# Substitutions in a minibinder against a RelE/ParE family toxin

The target was a type II toxin-antitoxin system RelE/ParE family toxin from Gammaproteobacteria.

Target sequence: MFNIIIHNQAKEELLELSDELKGKMANLIDKLEVRGQLRMPDSKALGNGLFELRCIERNNIARTIFVYQKGSVIFLLHAFVKKTEKTPSSSLKIARERLKEMIEND

Starting binder: QTINLLELLKAMLEKQYEKAVREGRAKGDSSDEVYERFKKIFKEVFKNRSEEQKEALREWWREKRQ

The predicted pose of the binder on its target:
Amino acid sequence: MFNIIIHNQAKEELLELSDELKGKMANLIDKLEVRGQLRMPDSKALGNGLFELRCIERNNIARTIFVYQKGSVIFLLHAFVKKTEKTPSSSLKIARERLKEMIEND
Amino acid sequence: QTINLLELLKAMLEKQYEKAVREGRAKGDSSDEVYERFKKIFKEVFKNRSEEQKEALREWWREKRQ
């Protein structure tokens, strides 16, 4: 069992997902809380300690970038929707910046 | 600011319920028809919760229906 902690701006991004993607992503976050780890295609390692949850509606891929922290904690950092498979470098930058904010506000 | 998972789930349900009510008012829908538009995200959020979390969501829902 993991403790899921969500950056406030990631919350706002998750709330803006379509109804279907919102439900699918909530289910993935629930599984992540219970299991601590998911397999492809639901999760993917991005390198440098970053991971993403992934779910699909038609051709839209919703993603939530997350990291593991000490004490069985997971930070959700950034959620977004793209049609391409590759995670944009701008999204990785946003996630890293938000991670710094959450660590510094510990 | 940060939030926990239950707070996120309640926020998602609140947003969806407000949308369903607004759309239902515009269409003249009954409470049951509003619930059907809302149900899609509620079903996903509810299905894998602990019993404590389910009770919190039931209480939230009861307050909204008043």
């Amino acid at each position: 069992m993991f403790n899921i902690i969500i950056h406030n701006q990631a919350k706002e991004e998750l709330l803006e997902l379509s109804d279907e993607l919102k439900g699918k992503m909530a289910n993935l976050i629930d599984k992540l809380e219970v299991r601590g780890q998911l397999r492809m295609p639901d999760s993917k390692a991005l390198g440098n300690g970053l991971f993403e949850l992934r779910c699909i509606e038609r051709n839209n891929i919703a993603r939530t970038i997350f990291v593991y922290q000490k004490g069985s904690v997971i930070f959700l950092l950034h959620a977004f929707v793209k049609k391409t498979e590759k995670t944009p470098s701008s999204s990785l930058k946003i996630a890293r910046e938000r991670l710094k904010e959450m660590i510094e506000n510990d | 600011q940060t939030i926990n998972l239950l707070e996120l789930l309640k926020a998602m349900l609140e947003k969806q319920y407000e949308k369903a009510v607004r759309e239902g008012r515009a269409k003249g829908d009954s409470s049951d028809e509003v619930y059907e538009r809302f149900k899609k995200i509620f079903k996903e959020v509810f299905k894998n919760r602990s019993e404590e979390q389910k009770e919190a969501l039931r209480e939230w829902w009861r307050e909204k229906r008043q």

All structures and binding effects described here were computed with a model, not measured.

## 1. Q1M

The binder's N-terminal Gln1 packed against target Asn8 and shared a backbone hydrogen bond with it. With Q1M, the modelled interface deteriorated. Methionine kept the hydrogen bond but lay against target Glu101 and Asn105 instead, polar neighbours that probably suit an amide better than a hydrophobic chain.

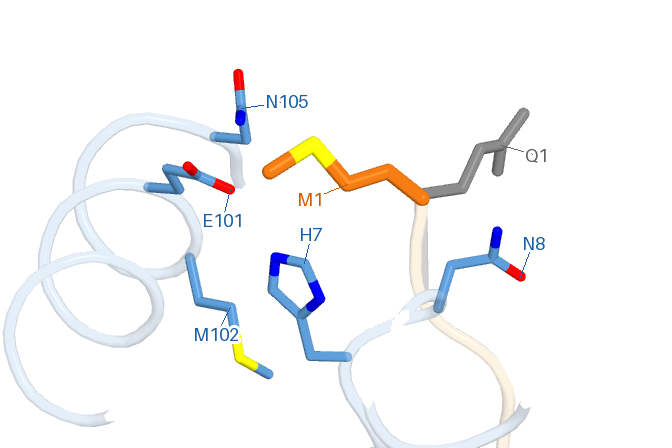
Q1M near target Asn8, Glu101 and Asn105, with the old side chain gray, the new one orange and target residues blue. Throughout, dashed lines are the polar contacts of just the one model drawn; the text goes by what most predictions agree on, which may be fewer bonds.

## 2. L8E, Q16L, R49F

Binder Leu8 rested on target Ile6, Lys11 and Leu14, while Gln16 hydrogen-bonded to target Asp19 and Arg49 formed salt bridges with target Asp30 and Glu33. Replacing all three ranked far worse, leaving no reliable binding pose. Burying a charge and removing polar partners from acidic residues could each have been costly.

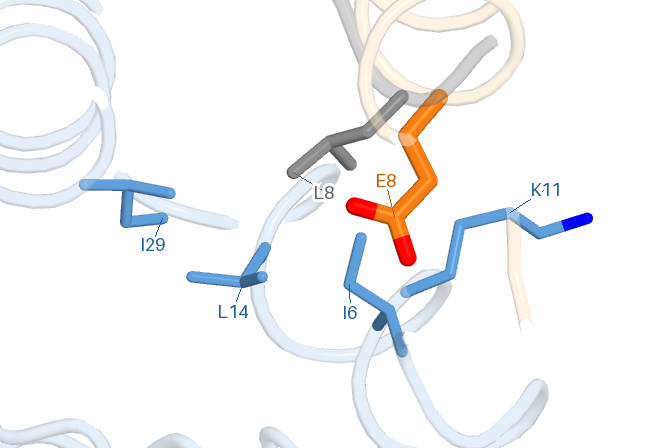
L8E, overlaid on the earlier pose, beside target Ile6, Lys11 and Leu14.

## 3. Q1M, N4T, N48H

Here Q1M, at the contact with target Asn8, joined changes to binder Asn4, which grazed target Ile4 and Ile6, and Asn48, which grazed target Asn27 and Asp30. The combination was predicted to be deleterious. Thr4 and His48 stayed peripheral, and Met1 again lost the packing on Asn8, which may be explanation enough.

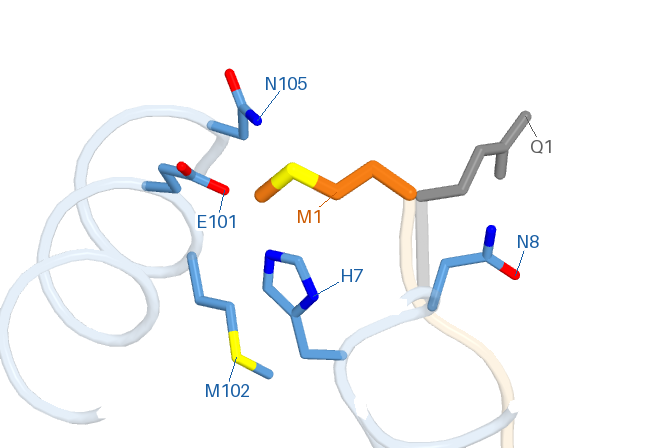
Q1M among target Asn8, Glu101 and Asn105.

## 4. I41K, V45L, R49N

In and just beyond the binder's second helix, Ile41 leaned on target Lys22, Val45 had no stable partner, and Arg49 paired with target Asp30 and Glu33. The variant ranked about level and was not adopted.

Asn49 merely packed on Asp30, but Lys41 formed a salt bridge with target Asp19, and Leu45 reached target Lys22 and Gly23. Binder Ser50 and Gln53 picked up hydrogen bonds to Asp30 and Glu33, respectively. These gains plausibly offset the lost salt bridges.

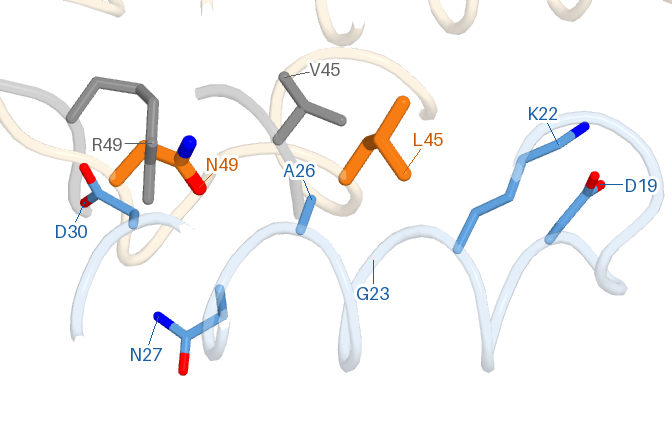
R49N and V45L near target Lys22, Gly23 and Asp30, with the old binder overlaid on the new pose.

## 5. T2V, N4R, Q53E

Binder Thr2 sat against target Ile5, Ile6 and Met102, Asn4 brushed the same target strand, and Gln53 made no lasting contact. The modelled interface deteriorated. Arg4 hydrogen-bonded to target Asn3, but Val2 lost Ile6 and binder Leu8 lost target Lys11. A looser fit along the strand may have outweighed the new bond.

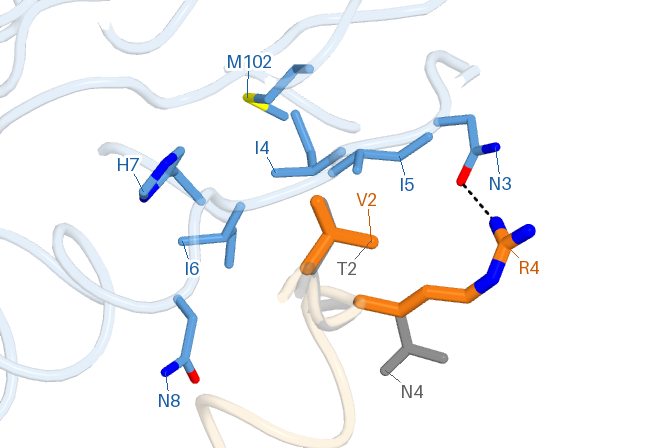
T2V and N4R alongside target Asn3, Ile5, Ile6 and Met102.

## 6. I3F, K40Q, K47L

Binder Ile3 paired through its backbone with target Ile6 and packed on Ile6 and Lys11. Lys40 only skimmed target Glu20, and Lys47 had no consistent partner. This variant ranked worse.

Phe3 kept the backbone bond but exchanged packing on Ile6 for target Asn8, while Gln40 and Leu47 made no stable contacts. Binder Thr2 lost target Met102 and Leu8 lost Lys11, suggesting that the ring unsettled its neighbours, though its effect was not isolated.

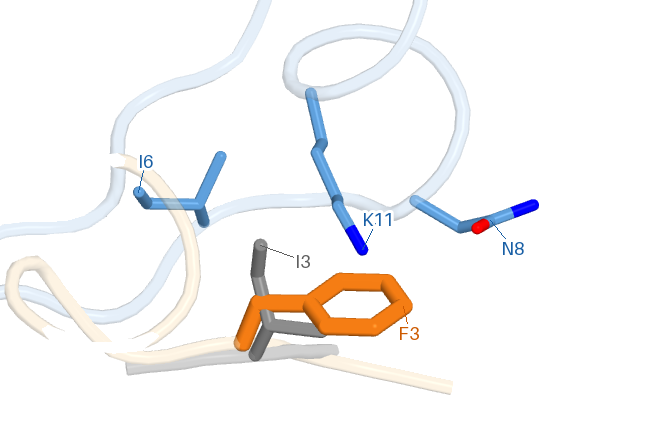
I3F beside target Ile6, Asn8 and Lys11.

## 7. N4Y, L5F, M12V

Binder Asn4 lay at the edge of the interface, Leu5 contacted target Ile4, Ile29 and Glu33, and Met12 covered target Leu15 and Lys22. Together the substitutions were predicted to be strongly deleterious, and the binder could not be placed with confidence. Valine is shorter than methionine and less comfortable in a helix, but this variant could not single out a cause.

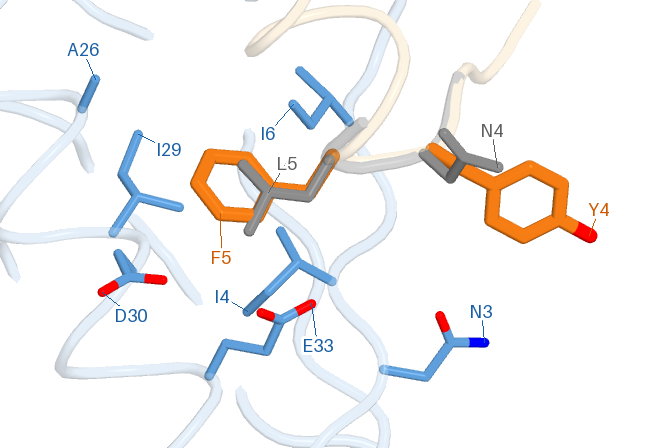
L5F and N4Y near target Ile4, Ile6, Ile29 and Glu33.

## 8. I3M, L5I, L8I

These substitutions kept three binder positions hydrophobic: Ile3 and Leu8, which both met target Ile6 and Lys11, and Leu5, which lay on target Ile4, Ile29 and Glu33. The ranking fell sharply, and no dependable pose emerged. Shape evidently mattered as well as hydrophobicity, perhaps because two β-branched residues fitted poorly at the start of the first helix.

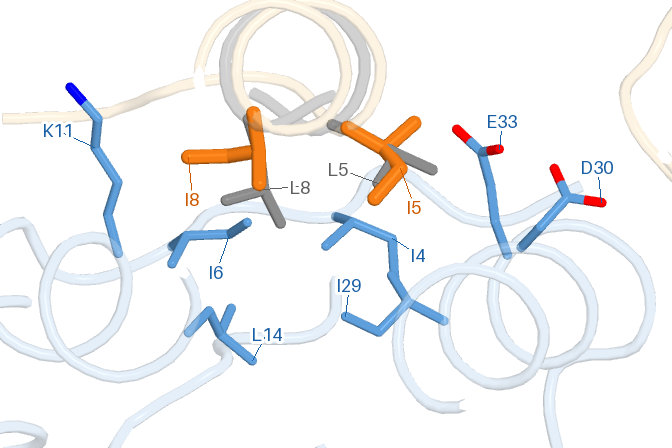
L5I and L8I facing target Ile4, Ile6, Leu14 and Ile29.

## 9. A11L, K19F, E44R

Binder Ala11 touched target Leu15, Lys19 formed a salt bridge with target Asp19, and Glu44 just reached target Asn27. A worse ranking followed. Leu11 added contact with target Lys11, but binder Leu8 lost it, and Gln1 lost its packing on target Asn8. Arg44 remained marginal and Phe19 found no partner. The missing salt bridge and crowding at position 11 are both plausible causes.

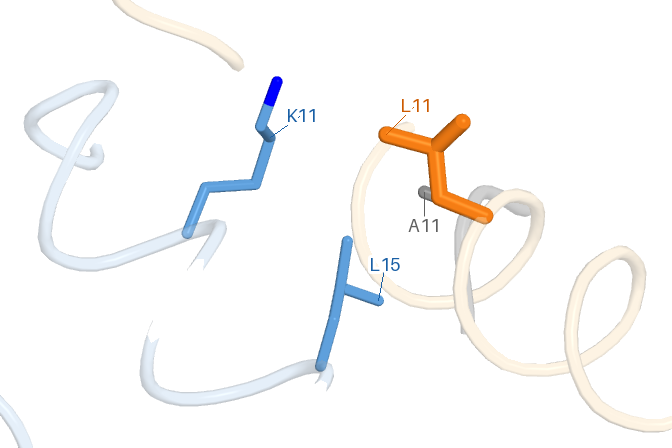
A11L next to target Lys11 and Leu15.

## 10. L5F

On its own, L5F replaced the binder leucine lying against target Ile4, Ile29 and Glu33. It was predicted to be neutral and was not retained. The ring kept both isoleucines and traded Glu33 for target Asp30, so there appeared to be room for it. The collapse of variant 7 therefore probably involved N4Y or M12V.

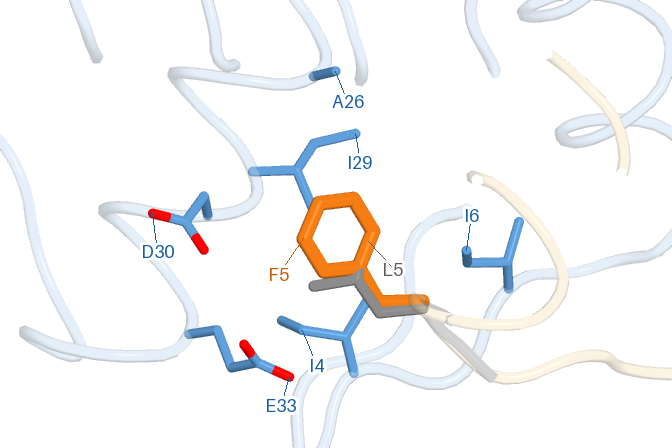
L5F among target Ile4, Ile29, Asp30 and Glu33.

## 11. N4Q, A11I, V45F

Side chains grew at binder Asn4, loosely beside the target strand, at Ala11, on target Leu15, and at Val45, which lacked a regular contact. The modelled interface deteriorated.

Gln4 stayed peripheral, Ile11 kept Leu15, and Phe45 reached target Lys22 and Gly23. Binder Leu8, however, slid from target Lys11 and Leu14 toward Leu15. Both variants that enlarged Ala11 had now disturbed Leu8, hinting that a small residue fits best there.

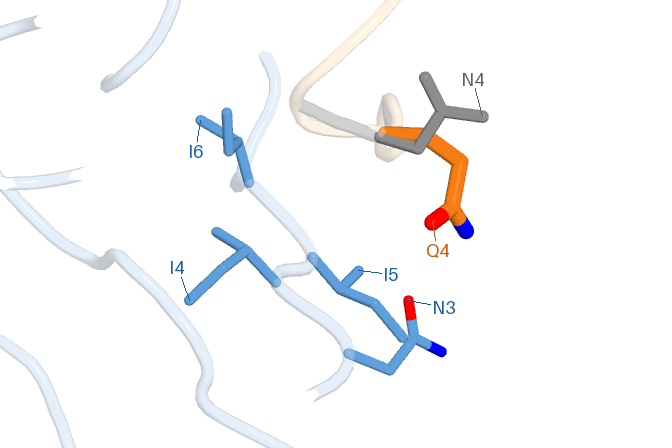
N4Q alongside target Asn3, Ile4, Ile5 and Ile6.

## 12. L5Y

Tyrosine took the place of binder Leu5, against target Ile4, Ile29 and Glu33. The ranking was essentially unchanged, and leucine stayed. Tyr5 kept those contacts and added hydrogen bonds to target Asp30 and the backbones of Ile4 and Ala26, while binder Gln1 lost its packing on target Asn8. The cost of stripping water from polar groups may have cancelled the new bonds.

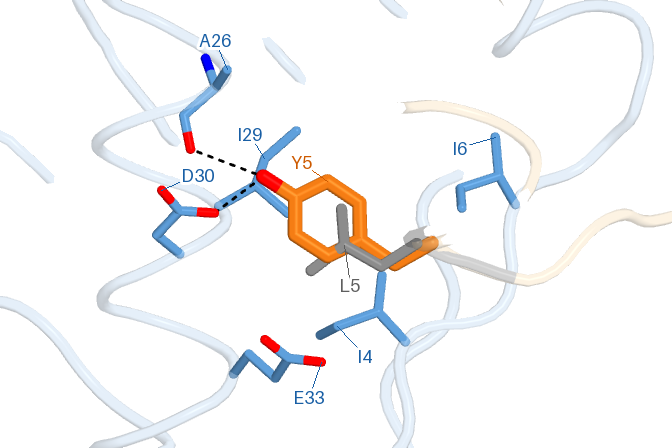
L5Y surrounded by target Ile4, Ala26, Ile29, Asp30 and Glu33.

## 13. K15F

Binder Lys15, in the first helix, packed on target Leu15. Phenylalanine here was predicted to be severely deleterious, with no credible pose remaining. Lysine can lay its flexible stem on a leucine while keeping its charge in water, and a rigid ring may not have fitted that space.

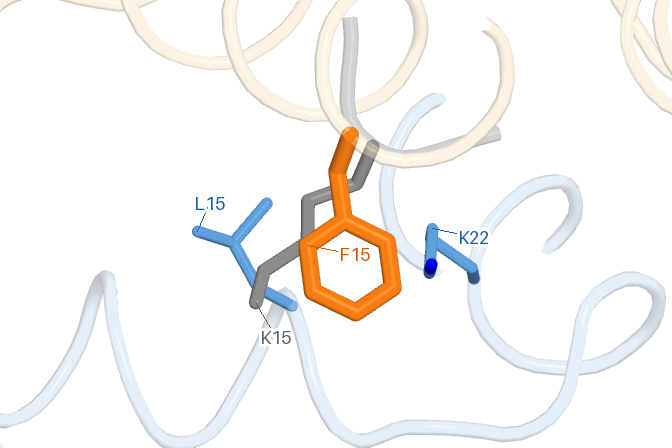
K15F near target Leu15 and Lys22.

## 14. Q53F

Gln53, in the binder's third helix, had no persistent contact with the target. With Q53F the modelled interface improved, and this became the working design.

Phe53 made no steady contact either. Instead, binder Ile41 now packed on target Asp19, and Phe42 on target Lys22 and Gly23. Near the N-terminus, Gln1, Thr2 and Leu5 lost packing on target Asn8, Met102 and Ile29, respectively. The effect was presumably indirect, perhaps a repacking within the binder that seated its second helix more closely.

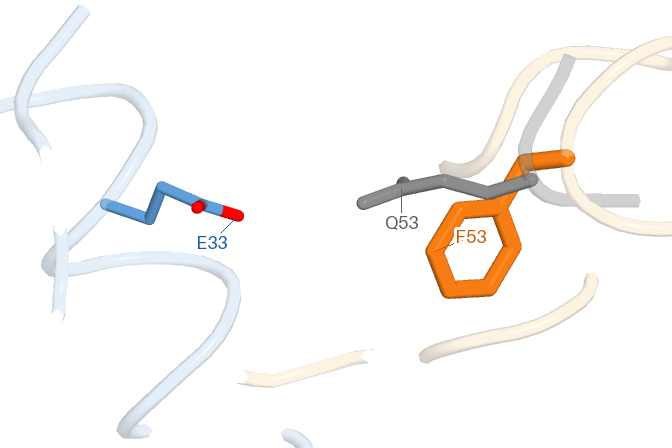
Q53F with target Glu33.

## 15. V45I

In the new working design, binder Val45 rested on target Ala26 and Asp30. Isoleucine ranked worse, despite keeping both and adding target Asn27. The contacts did not explain the loss, although the extra methyl group may have crowded the closely seated helix.

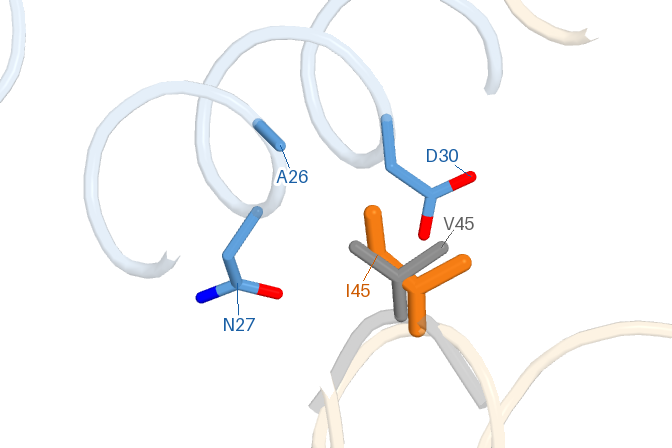
V45I opposite target Ala26, Asn27 and Asp30.

## 16. L8F, Q16N, N48G

Binder Leu8 now packed on target Ile6 and Leu14. Gln16 lightly touched target Asp19 and Lys22, as Asn48 did target Asn27 and Asp30. The modelled interface deteriorated greatly.

Phe8 added target Lys11 and Leu15, and Asn16 hydrogen-bonded to Lys22, but binder Ala11 lost Leu15 and Met12 lost Leu14. The ring may have displaced its neighbours, and Gly48 could also have weakened the end of the second helix.

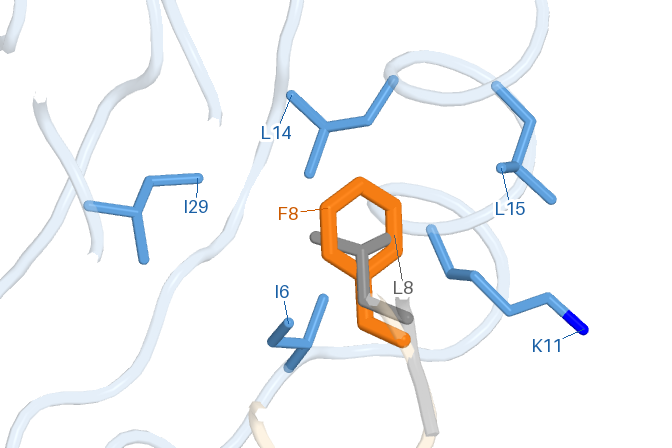
L8F against target Ile6, Lys11, Leu14 and Leu15.

## 17. N4T, L5F, A26L

In the working design, binder Asn4 grazed target Ile4 and Ile6, Leu5 packed only on target Asp30, and the loop residue Ala26 had no stable target contact. The set was predicted to be beneficial and was carried forward.

Phe5 spanned target Ala26, Ile29 and Asp30, while Thr4 stayed marginal and Leu26 found no partner. Binder Thr2 regained target Met102, and Gln16 its hydrogen bond to target Asp19. The ring may have filled space opened by Q53F, but it had been neutral in the starting design, and no single substitution can take the credit.

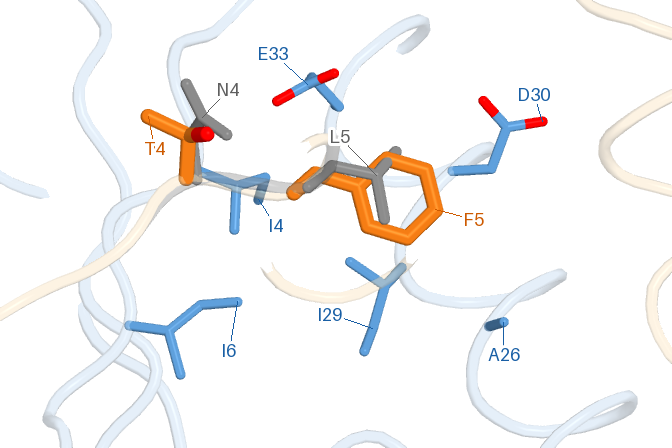
L5F and N4T near target Ile4, Ile6, Ala26, Ile29 and Asp30.

## What the predictions favor

The best design combined N4T, L5F, A26L and Q53F. It ranked far better than the start, with a confidently predicted interface.

Final binder: QTITFLELLKAMLEKQYEKAVREGRLKGDSSDEVYERFKKIFKEVFKNRSEEFKEALREWWREKRQ

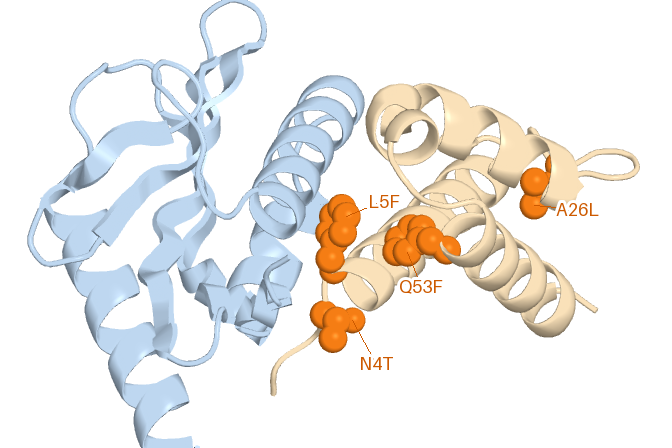
The final complex, with the target pale blue, the binder pale orange and the substituted side chains as orange spheres.

The predictions favor an extended binder N-terminus, with Gln1 and Ile3 making backbone hydrogen bonds to target Asn8 and Ile6, and Thr2 against target Ile5 and Met102. The first helix should cover target Ile6, Leu14 and Leu15 using Leu8, a small Ala11 and Met12, with a flexible lysine at position 15. Position 5 accommodates an aromatic ring near target Ile29.

From the binder's second helix, Ile41, Phe42 and a compact Val45 pack along the target helix from Asp19 to Asp30. The target's acidic residues suit polar or basic partners: binder Gln16 and Lys19 for Asp19, and Arg49 for Asp30 and Glu33. Positions without steady contact, such as binder 53, can also matter.

Met1, Phe15 and Ile45 are best avoided, since each was predicted to be deleterious alone. Replacing Leu8 or enlarging Ala11 also looks risky, although those changes were only tried in combination. Extra contacts did not by themselves make a better modelled interface.